# Nanobody swaps at the surface of PqqD

The binder covers a patch of coenzyme PQQ synthesis protein D (PqqD), from Actinomycetes, where the edge of a β-sheet meets neighbouring helices. This surface offers backbone groups for hydrogen bonding, along with aromatic, aliphatic and polar side chains. The structures and binding effects described here all come from modelling, and none is an experimental finding.

Target sequence: MVTFAARVILTETEHGTVLLDERTGRYWITNDTATTVLRSFAEGGTVLDAASALCESNPGLDMNDAERDVTALLDQLRHGGLVLS

Starting nanobody: EVQLVESGGGLVEAGGSLRLSCVASGLTSSIRILAWFRQVPGQEREFVSHIAARGGSTYYADSVKGRFTISRDNAKNAMYLQMNELKPDDTAVYYCAANKSGIMNIDDLDDVSFWGQGTQVTVSS

Residues are numbered sequentially along each chain, not by an antibody scheme. In the starting nanobody, CDR3 lies along the target stretch from Tyr27 to Asn31 and reaches target Leu73 and Gln76. CDR2 meets target His15, Ile29, Asn31 and Asp32, while CDR1 touches target Asn31 and Asp69. Each mutant is made from the best design so far and compared with it, and swaps are carried forward only where stated.

1. S101T+G102W+I103L, in CDR3, is predicted to diminish binding greatly. Beforehand, binder Ser101 hydrogen-bonds to target Gln76, Gly102 pairs backbones with target Asn31, and Ile103 rests against target Trp28, Thr30, Leu73 and Gln76. The mutant cannot be placed reliably, so its contacts do not reveal which swap is responsible.

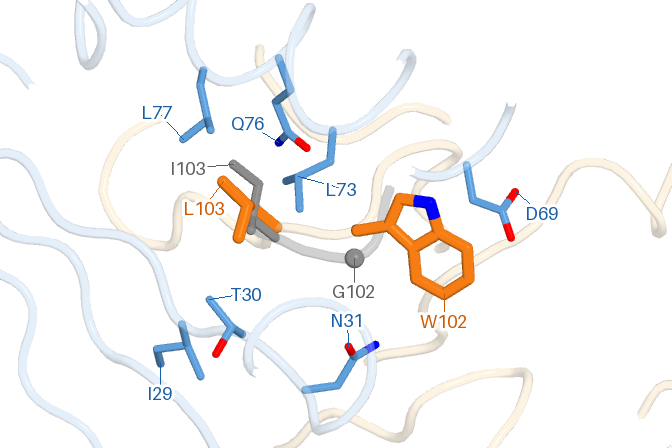
I103L and G102W near target Asn31, Leu73 and Gln76, with old side chains gray, new ones orange and target residues blue. Throughout, dashed lines are the polar contacts of just the one model drawn; the description keeps to bonds found in a majority of the models.

2. G102D, in CDR3, is predicted to boost binding greatly. Aspartate keeps the backbone pairing with target Asn31, adds a hydrogen bond to that residue, and packs against target Asn31, Thr33 and Ala34. Filling space that glycine leaves empty apparently outweighs losing the salt bridge from binder Lys65 to target Glu14 and the contact of binder Ile103 with target Thr30. This becomes the best design so far.

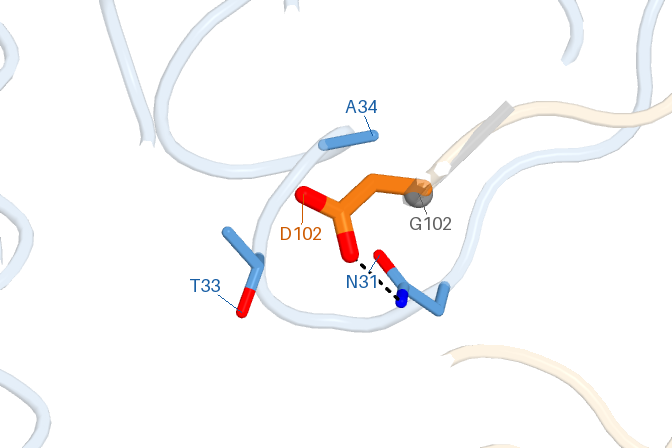
G102D beside target Asn31, Thr33 and Ala34.

3. R32K+Y59S+D102I scores far below the G102D design. The swaps span all three CDRs, replacing the arginine paired with target Asp69, the tyrosine lying on target His15 and Gly16, and the aspartate bonded to target Asn31. No dependable binding mode emerges, and the effects cannot be separated.

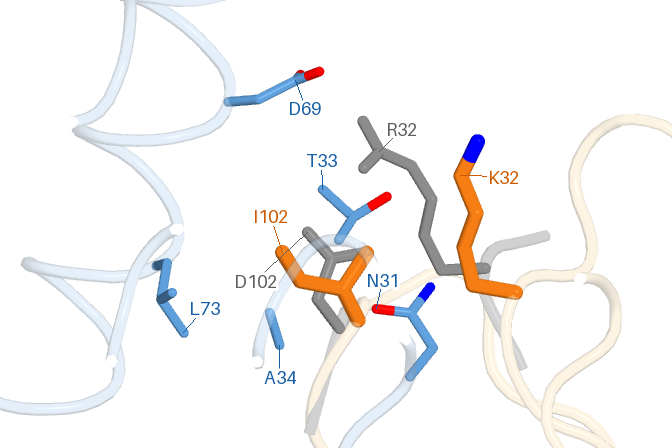
D102I and R32K with target Asn31, Thr33 and Asp69.

4. T58I, in CDR2, is predicted to be harmless but brings no gain. Neither threonine nor isoleucine keeps a lasting contact with the target here, which probably explains the indifference.

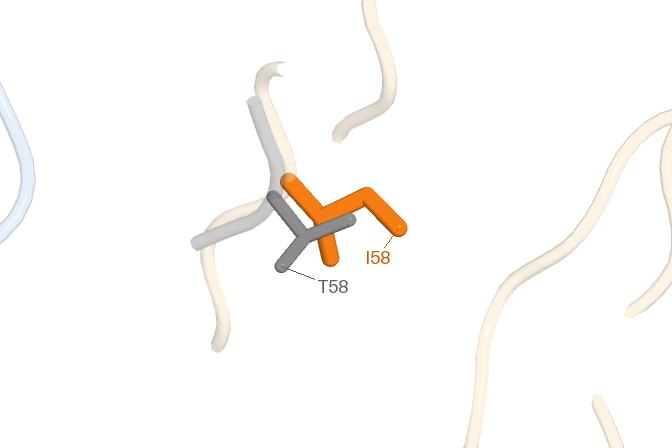
T58I, with no target residue near enough to draw.

5. With R32H in CDR1, the nanobody is expected to be a weaker binder. Histidine retains the backbone hydrogen bond to target Asn31 but, being shorter and mostly uncharged, gives up the salt bridge to target Asp69. That loss is the likely cause, and a new contact between binder Asp107 and target Tyr27 does not compensate.

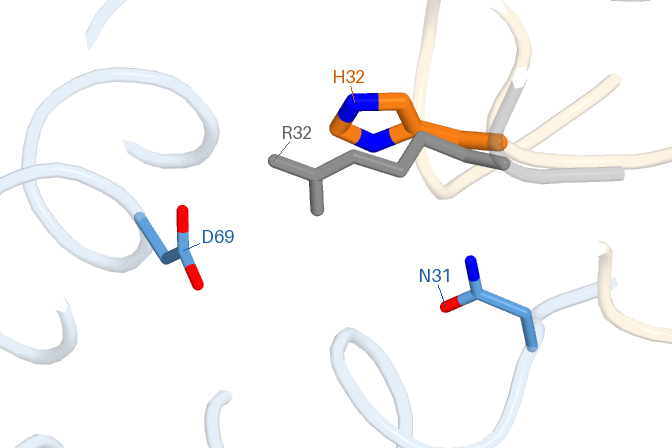
R32H next to target Asn31 and Asp69.

6. The modelled interface deteriorates with S101L, in CDR3. Serine hydrogen-bonds to Gln76 on a target helix, whereas leucine only leans against it. A bulky nonpolar group seems a poor partner for that amide.

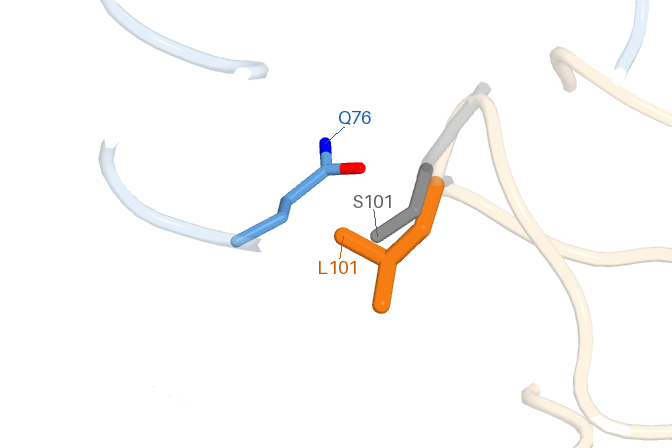
S101L alongside target Gln76.

7. R54Y+S57Q+D102E is predicted to be very harmful. In CDR2, Arg54 trades its salt bridge with target Asp69 for a tyrosine that only grazes target Asp32, while Gln57 spreads onto target His15, Gly16, Thr30, Asn31 and Thr35. In CDR3, Glu102 holds target Asn31 but leaves Thr33 and Ala34. Binder Arg32 and Ile33 also lose their contacts. The lost charge pairing may matter more than everything gained, although no swap is isolated.

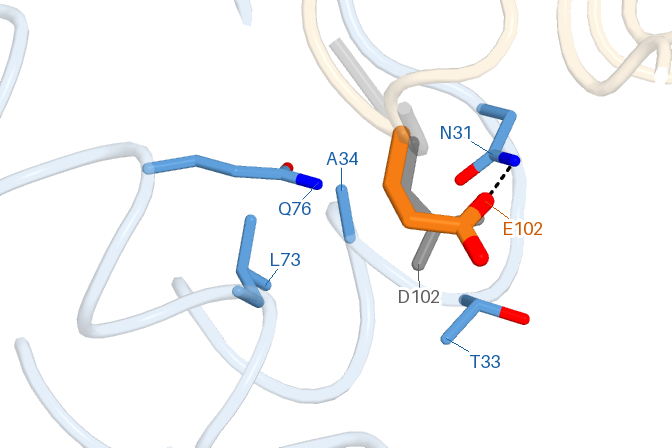
D102E among target Asn31, Thr33, Ala34, Leu73 and Gln76.

8. I106Y, in CDR3, scores below the best design so far. Isoleucine contacts both Tyr27 and Ile29, neighbours on one face of the target strand. Tyrosine keeps only target Ile29, and binder Met104 stops packing there. The compact, branched side chain probably fits this spot better than a long ring.

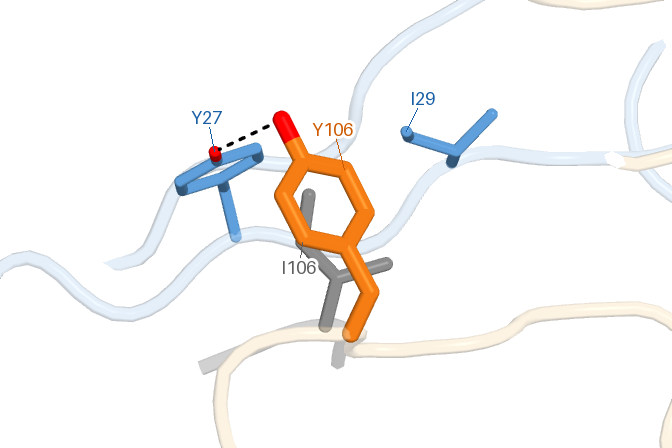
I106Y against target Tyr27 and Ile29.

9. G56F+S57W+S101A is expected to give a much weaker binder. The CDR2 hydrogen bonds from positions 56 and 57 to target Asp32 vanish, and binder Ala101 lets go of target Gln76. The nanobody docks differently, with Phe56 on target Ala34, Ala72 and Leu73, and Trp57 on the target patch around Trp28 and Leu77. The new aromatics may draw CDR2 onto ground that CDR3 otherwise occupies.

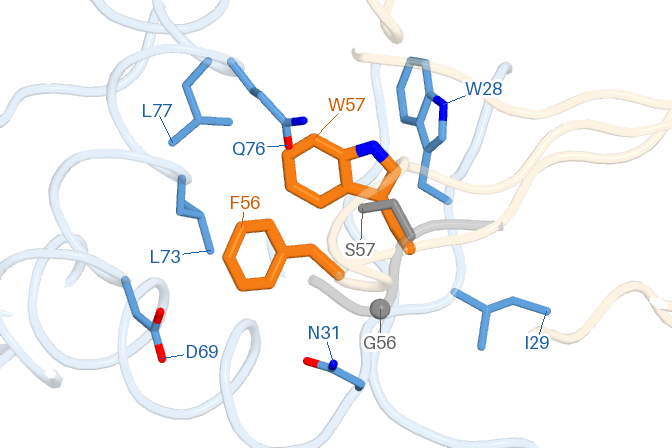
G56F and S57W near target Trp28, Asn31 and Leu73, with the old binder laid onto the new pose.

10. G55R+S57V+I103L makes the modelled interface deteriorate sharply. In CDR2, Arg55 lies against target Asp32 without forming a salt bridge, Val57 hardly reaches that aspartate, and the hydrogen bonds to it from positions 56 and 57 are gone. In CDR3, Leu103 keeps the partners of isoleucine and adds target Thr30. This points toward CDR2 as the trouble, without clearing I103L.

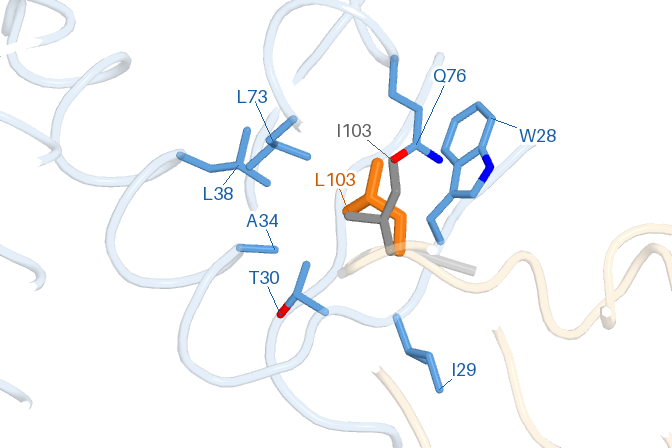
I103L amid target Trp28, Thr30, Leu73 and Gln76.

11. R54N+D102T+I103Q scores far below the best design so far. It removes the CDR2 charge paired with target Asp69, replaces the CDR3 aspartate at target Asn31, and puts an amide where isoleucine meets target Trp28 and Leu73. Any of these could hurt, but the modelled complex is too uncertain to tell.

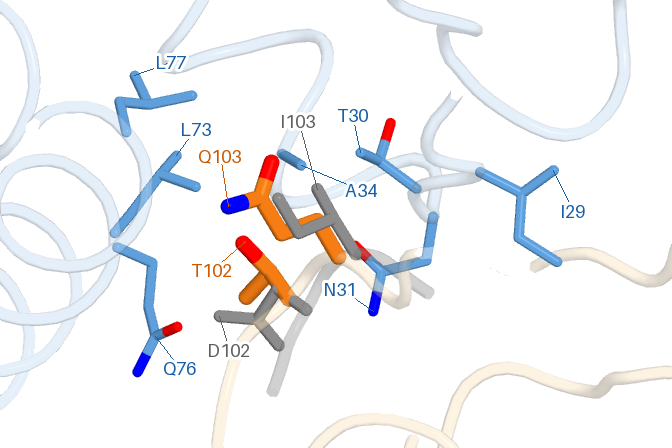
I103Q and D102T near target Asn31, Leu73 and Gln76.

12. S101G+D102F+D107N, all in CDR3, is predicted to boost binding. Phe102 preserves the backbone pairing with target Asn31, extends to Asp69, Ala72 and Leu73 on the target helix, and bonds through its backbone to target Gln76, which Gly101 now only brushes. Asn107 packs against target Arg26 and hydrogen-bonds to the backbone of target Tyr27. Elsewhere, binder His50 gains a bond to the backbone of target Thr30, while binder Arg32 releases target Asn31 and Asp69. Broader packing and better strand anchoring may both contribute. All three swaps are carried forward in the new best design so far.

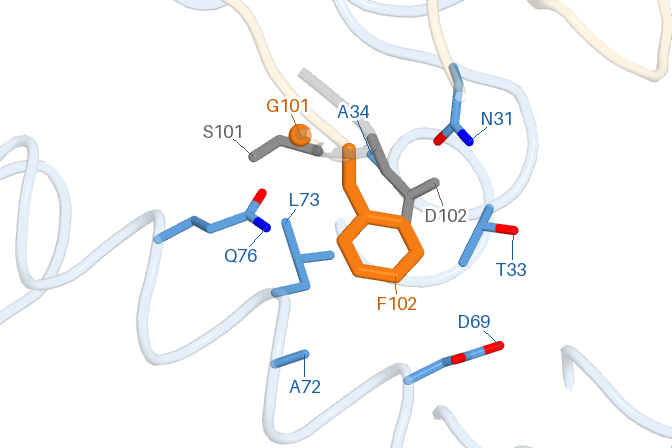
D102F and S101G with target Asn31, Asp69, Ala72, Leu73 and Gln76.

13. T58I, on this new background, scores about level. The CDR2 backbone here now pairs with that of target His15, a bond that either residue can make. Isoleucine adds some packing on the histidine, to no evident benefit.

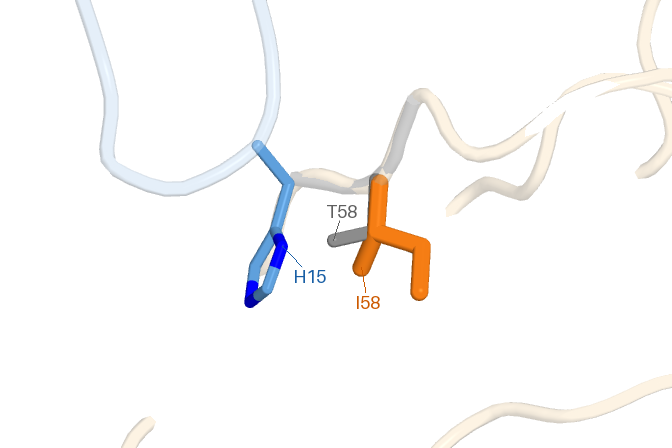
T58I beside target His15.

14. T28I, in CDR1, leaves predicted binding essentially unchanged. Neither side chain engages the target steadily, so the lost hydroxyl presumably costs the interface nothing.

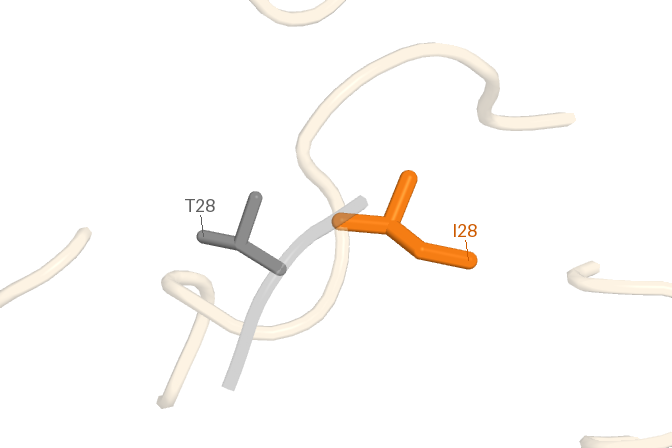
T28I, with no target residue within drawing distance.

15. H50V+S57H+F102Q is predicted to diminish binding severely. In CDR2, His50 normally contacts target Ile29 and Thr30, and Ser57 is closely hydrogen-bonded to target Asp32. Both go, together with the CDR3 ring that lies on the target helix. With no trustworthy placement for the mutant, the damage cannot be apportioned.

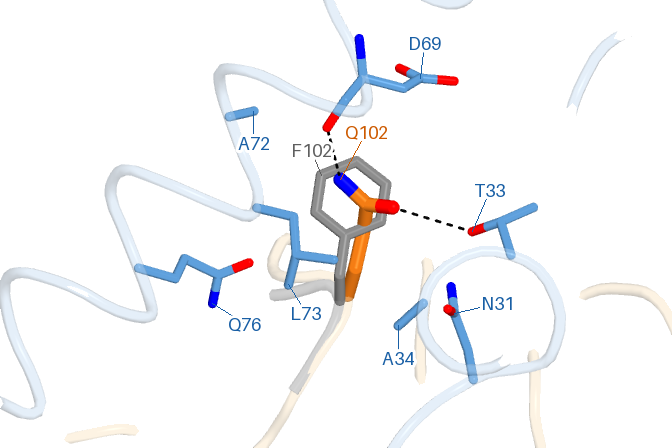
F102Q facing target Asn31, Thr33, Ala72 and Leu73.

16. The modelled interface holds steady with T28I+I31L+T58I. CDR1 positions 28 and 31 have no persistent target partner before or after. In CDR2, Ile58 again keeps the backbone bond to target His15 and rests against it, consistent with the neutral result of that swap alone.

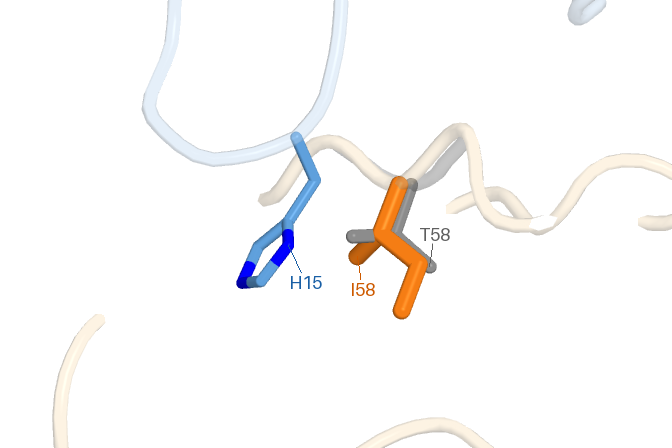
T58I and the neighbouring target His15.

17. I33W, in CDR1, is predicted to be very harmful. Tryptophan widens the contact from target Ile29 to include Thr30 and Asn31, and binder Arg32 regains its salt bridge. However, CDR2 loses the links from His50 to target Thr30, Ala52 to target Asn31 and Gly56 to target Asp32. The large ring probably crowds that loop out of position.

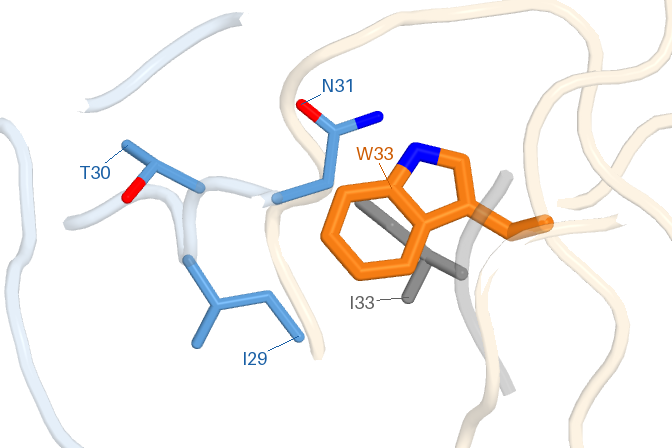
I33W over target Ile29, Thr30 and Asn31.

18. The CDR2 mutant A52I is expected to be a far weaker binder. Alanine tucks against target Asn31, whereas isoleucine sits on target Asp32. Binder Gly56 and Ser57 lose their backbone hydrogen bonds to that aspartate, and new contacts from binder Arg32, Ile33 and Ala53 do not make up for it. There seems to be little room for a larger side chain.

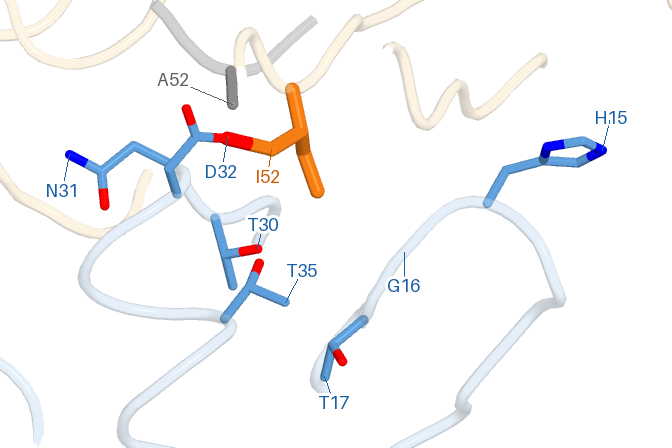
A52I near target His15, Asn31 and Asp32, with the old binder superimposed on the new pose.

19. F102S, in CDR3, scores far below the best design so far. Serine preserves the backbone bonds to target Asn31 and Gln76 and touches target Ala34, but the packing on target Asn31, Thr33, Asp69, Ala72 and Leu73 disappears. Binder Arg32 pairs with target Asp69 again without rescuing the result. This single swap suggests that the ring itself matters greatly in this background.

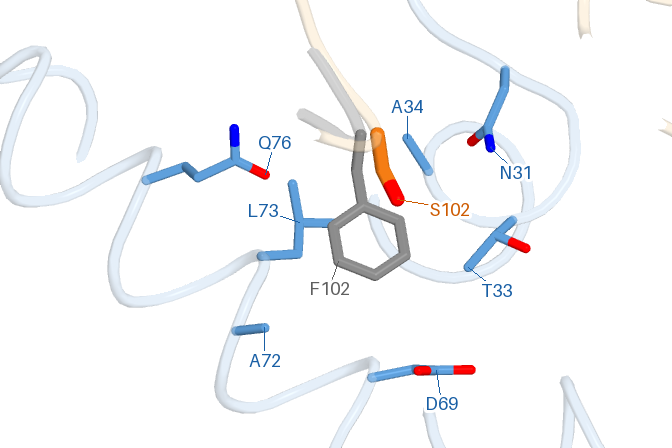
F102S among target Asn31, Ala34, Asp69, Ala72 and Leu73.

The best design overall is mutant 12, which carries S101G+G102F+D107N relative to the start and is expected to be a much stronger binder than the starting nanobody.

Final nanobody: EVQLVESGGGLVEAGGSLRLSCVASGLTSSIRILAWFRQVPGQEREFVSHIAARGGSTYYADSVKGRFTISRDNAKNAMYLQMNELKPDDTAVYYCAANKGFIMNINDLDDVSFWGQGTQVTVSS

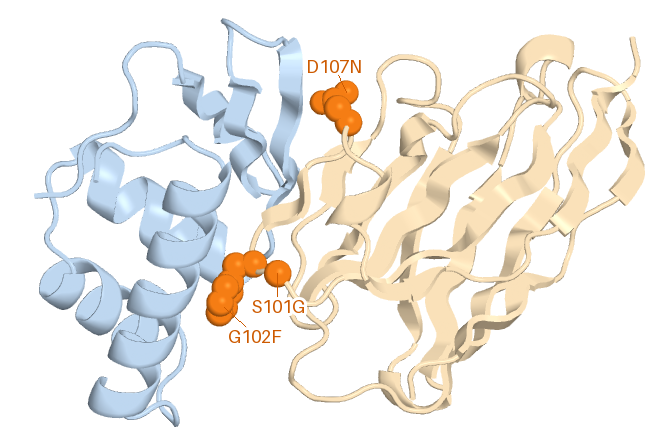
The final complex, with the target pale blue, the binder pale orange and side chains that differ from the start as orange spheres.

For this target, the predictions favor a CDR3 whose backbone pairs with target Tyr27, Ile29 and Asn31 while its side chains cover the adjacent nonpolar surface. Binder position 102 stands out: aspartate does far better than glycine, and phenylalanine, reaching target Ala72 and Leu73, does far better than serine. Gly101 and Asn107 accompany that phenylalanine, though their separate contributions are unknown. Binder position 106 prefers isoleucine to tyrosine. Binder Ile103 supplies nonpolar packing on target Trp28 and Leu77, but its replacements appear only in combined swaps.

In CDR2, the predictions favor keeping His50 against the target strand and the small residues Ala52, Gly56 and Ser57 around target Asn31 and Asp32, with only Ala52 tested alone. They argue against extra bulk at binder positions 33 and 52, leucine at 101, and combinations that break the hydrogen bonds to target Asp32. The nonpolar swaps at binder positions 28, 31 and 58 offer no predicted gain.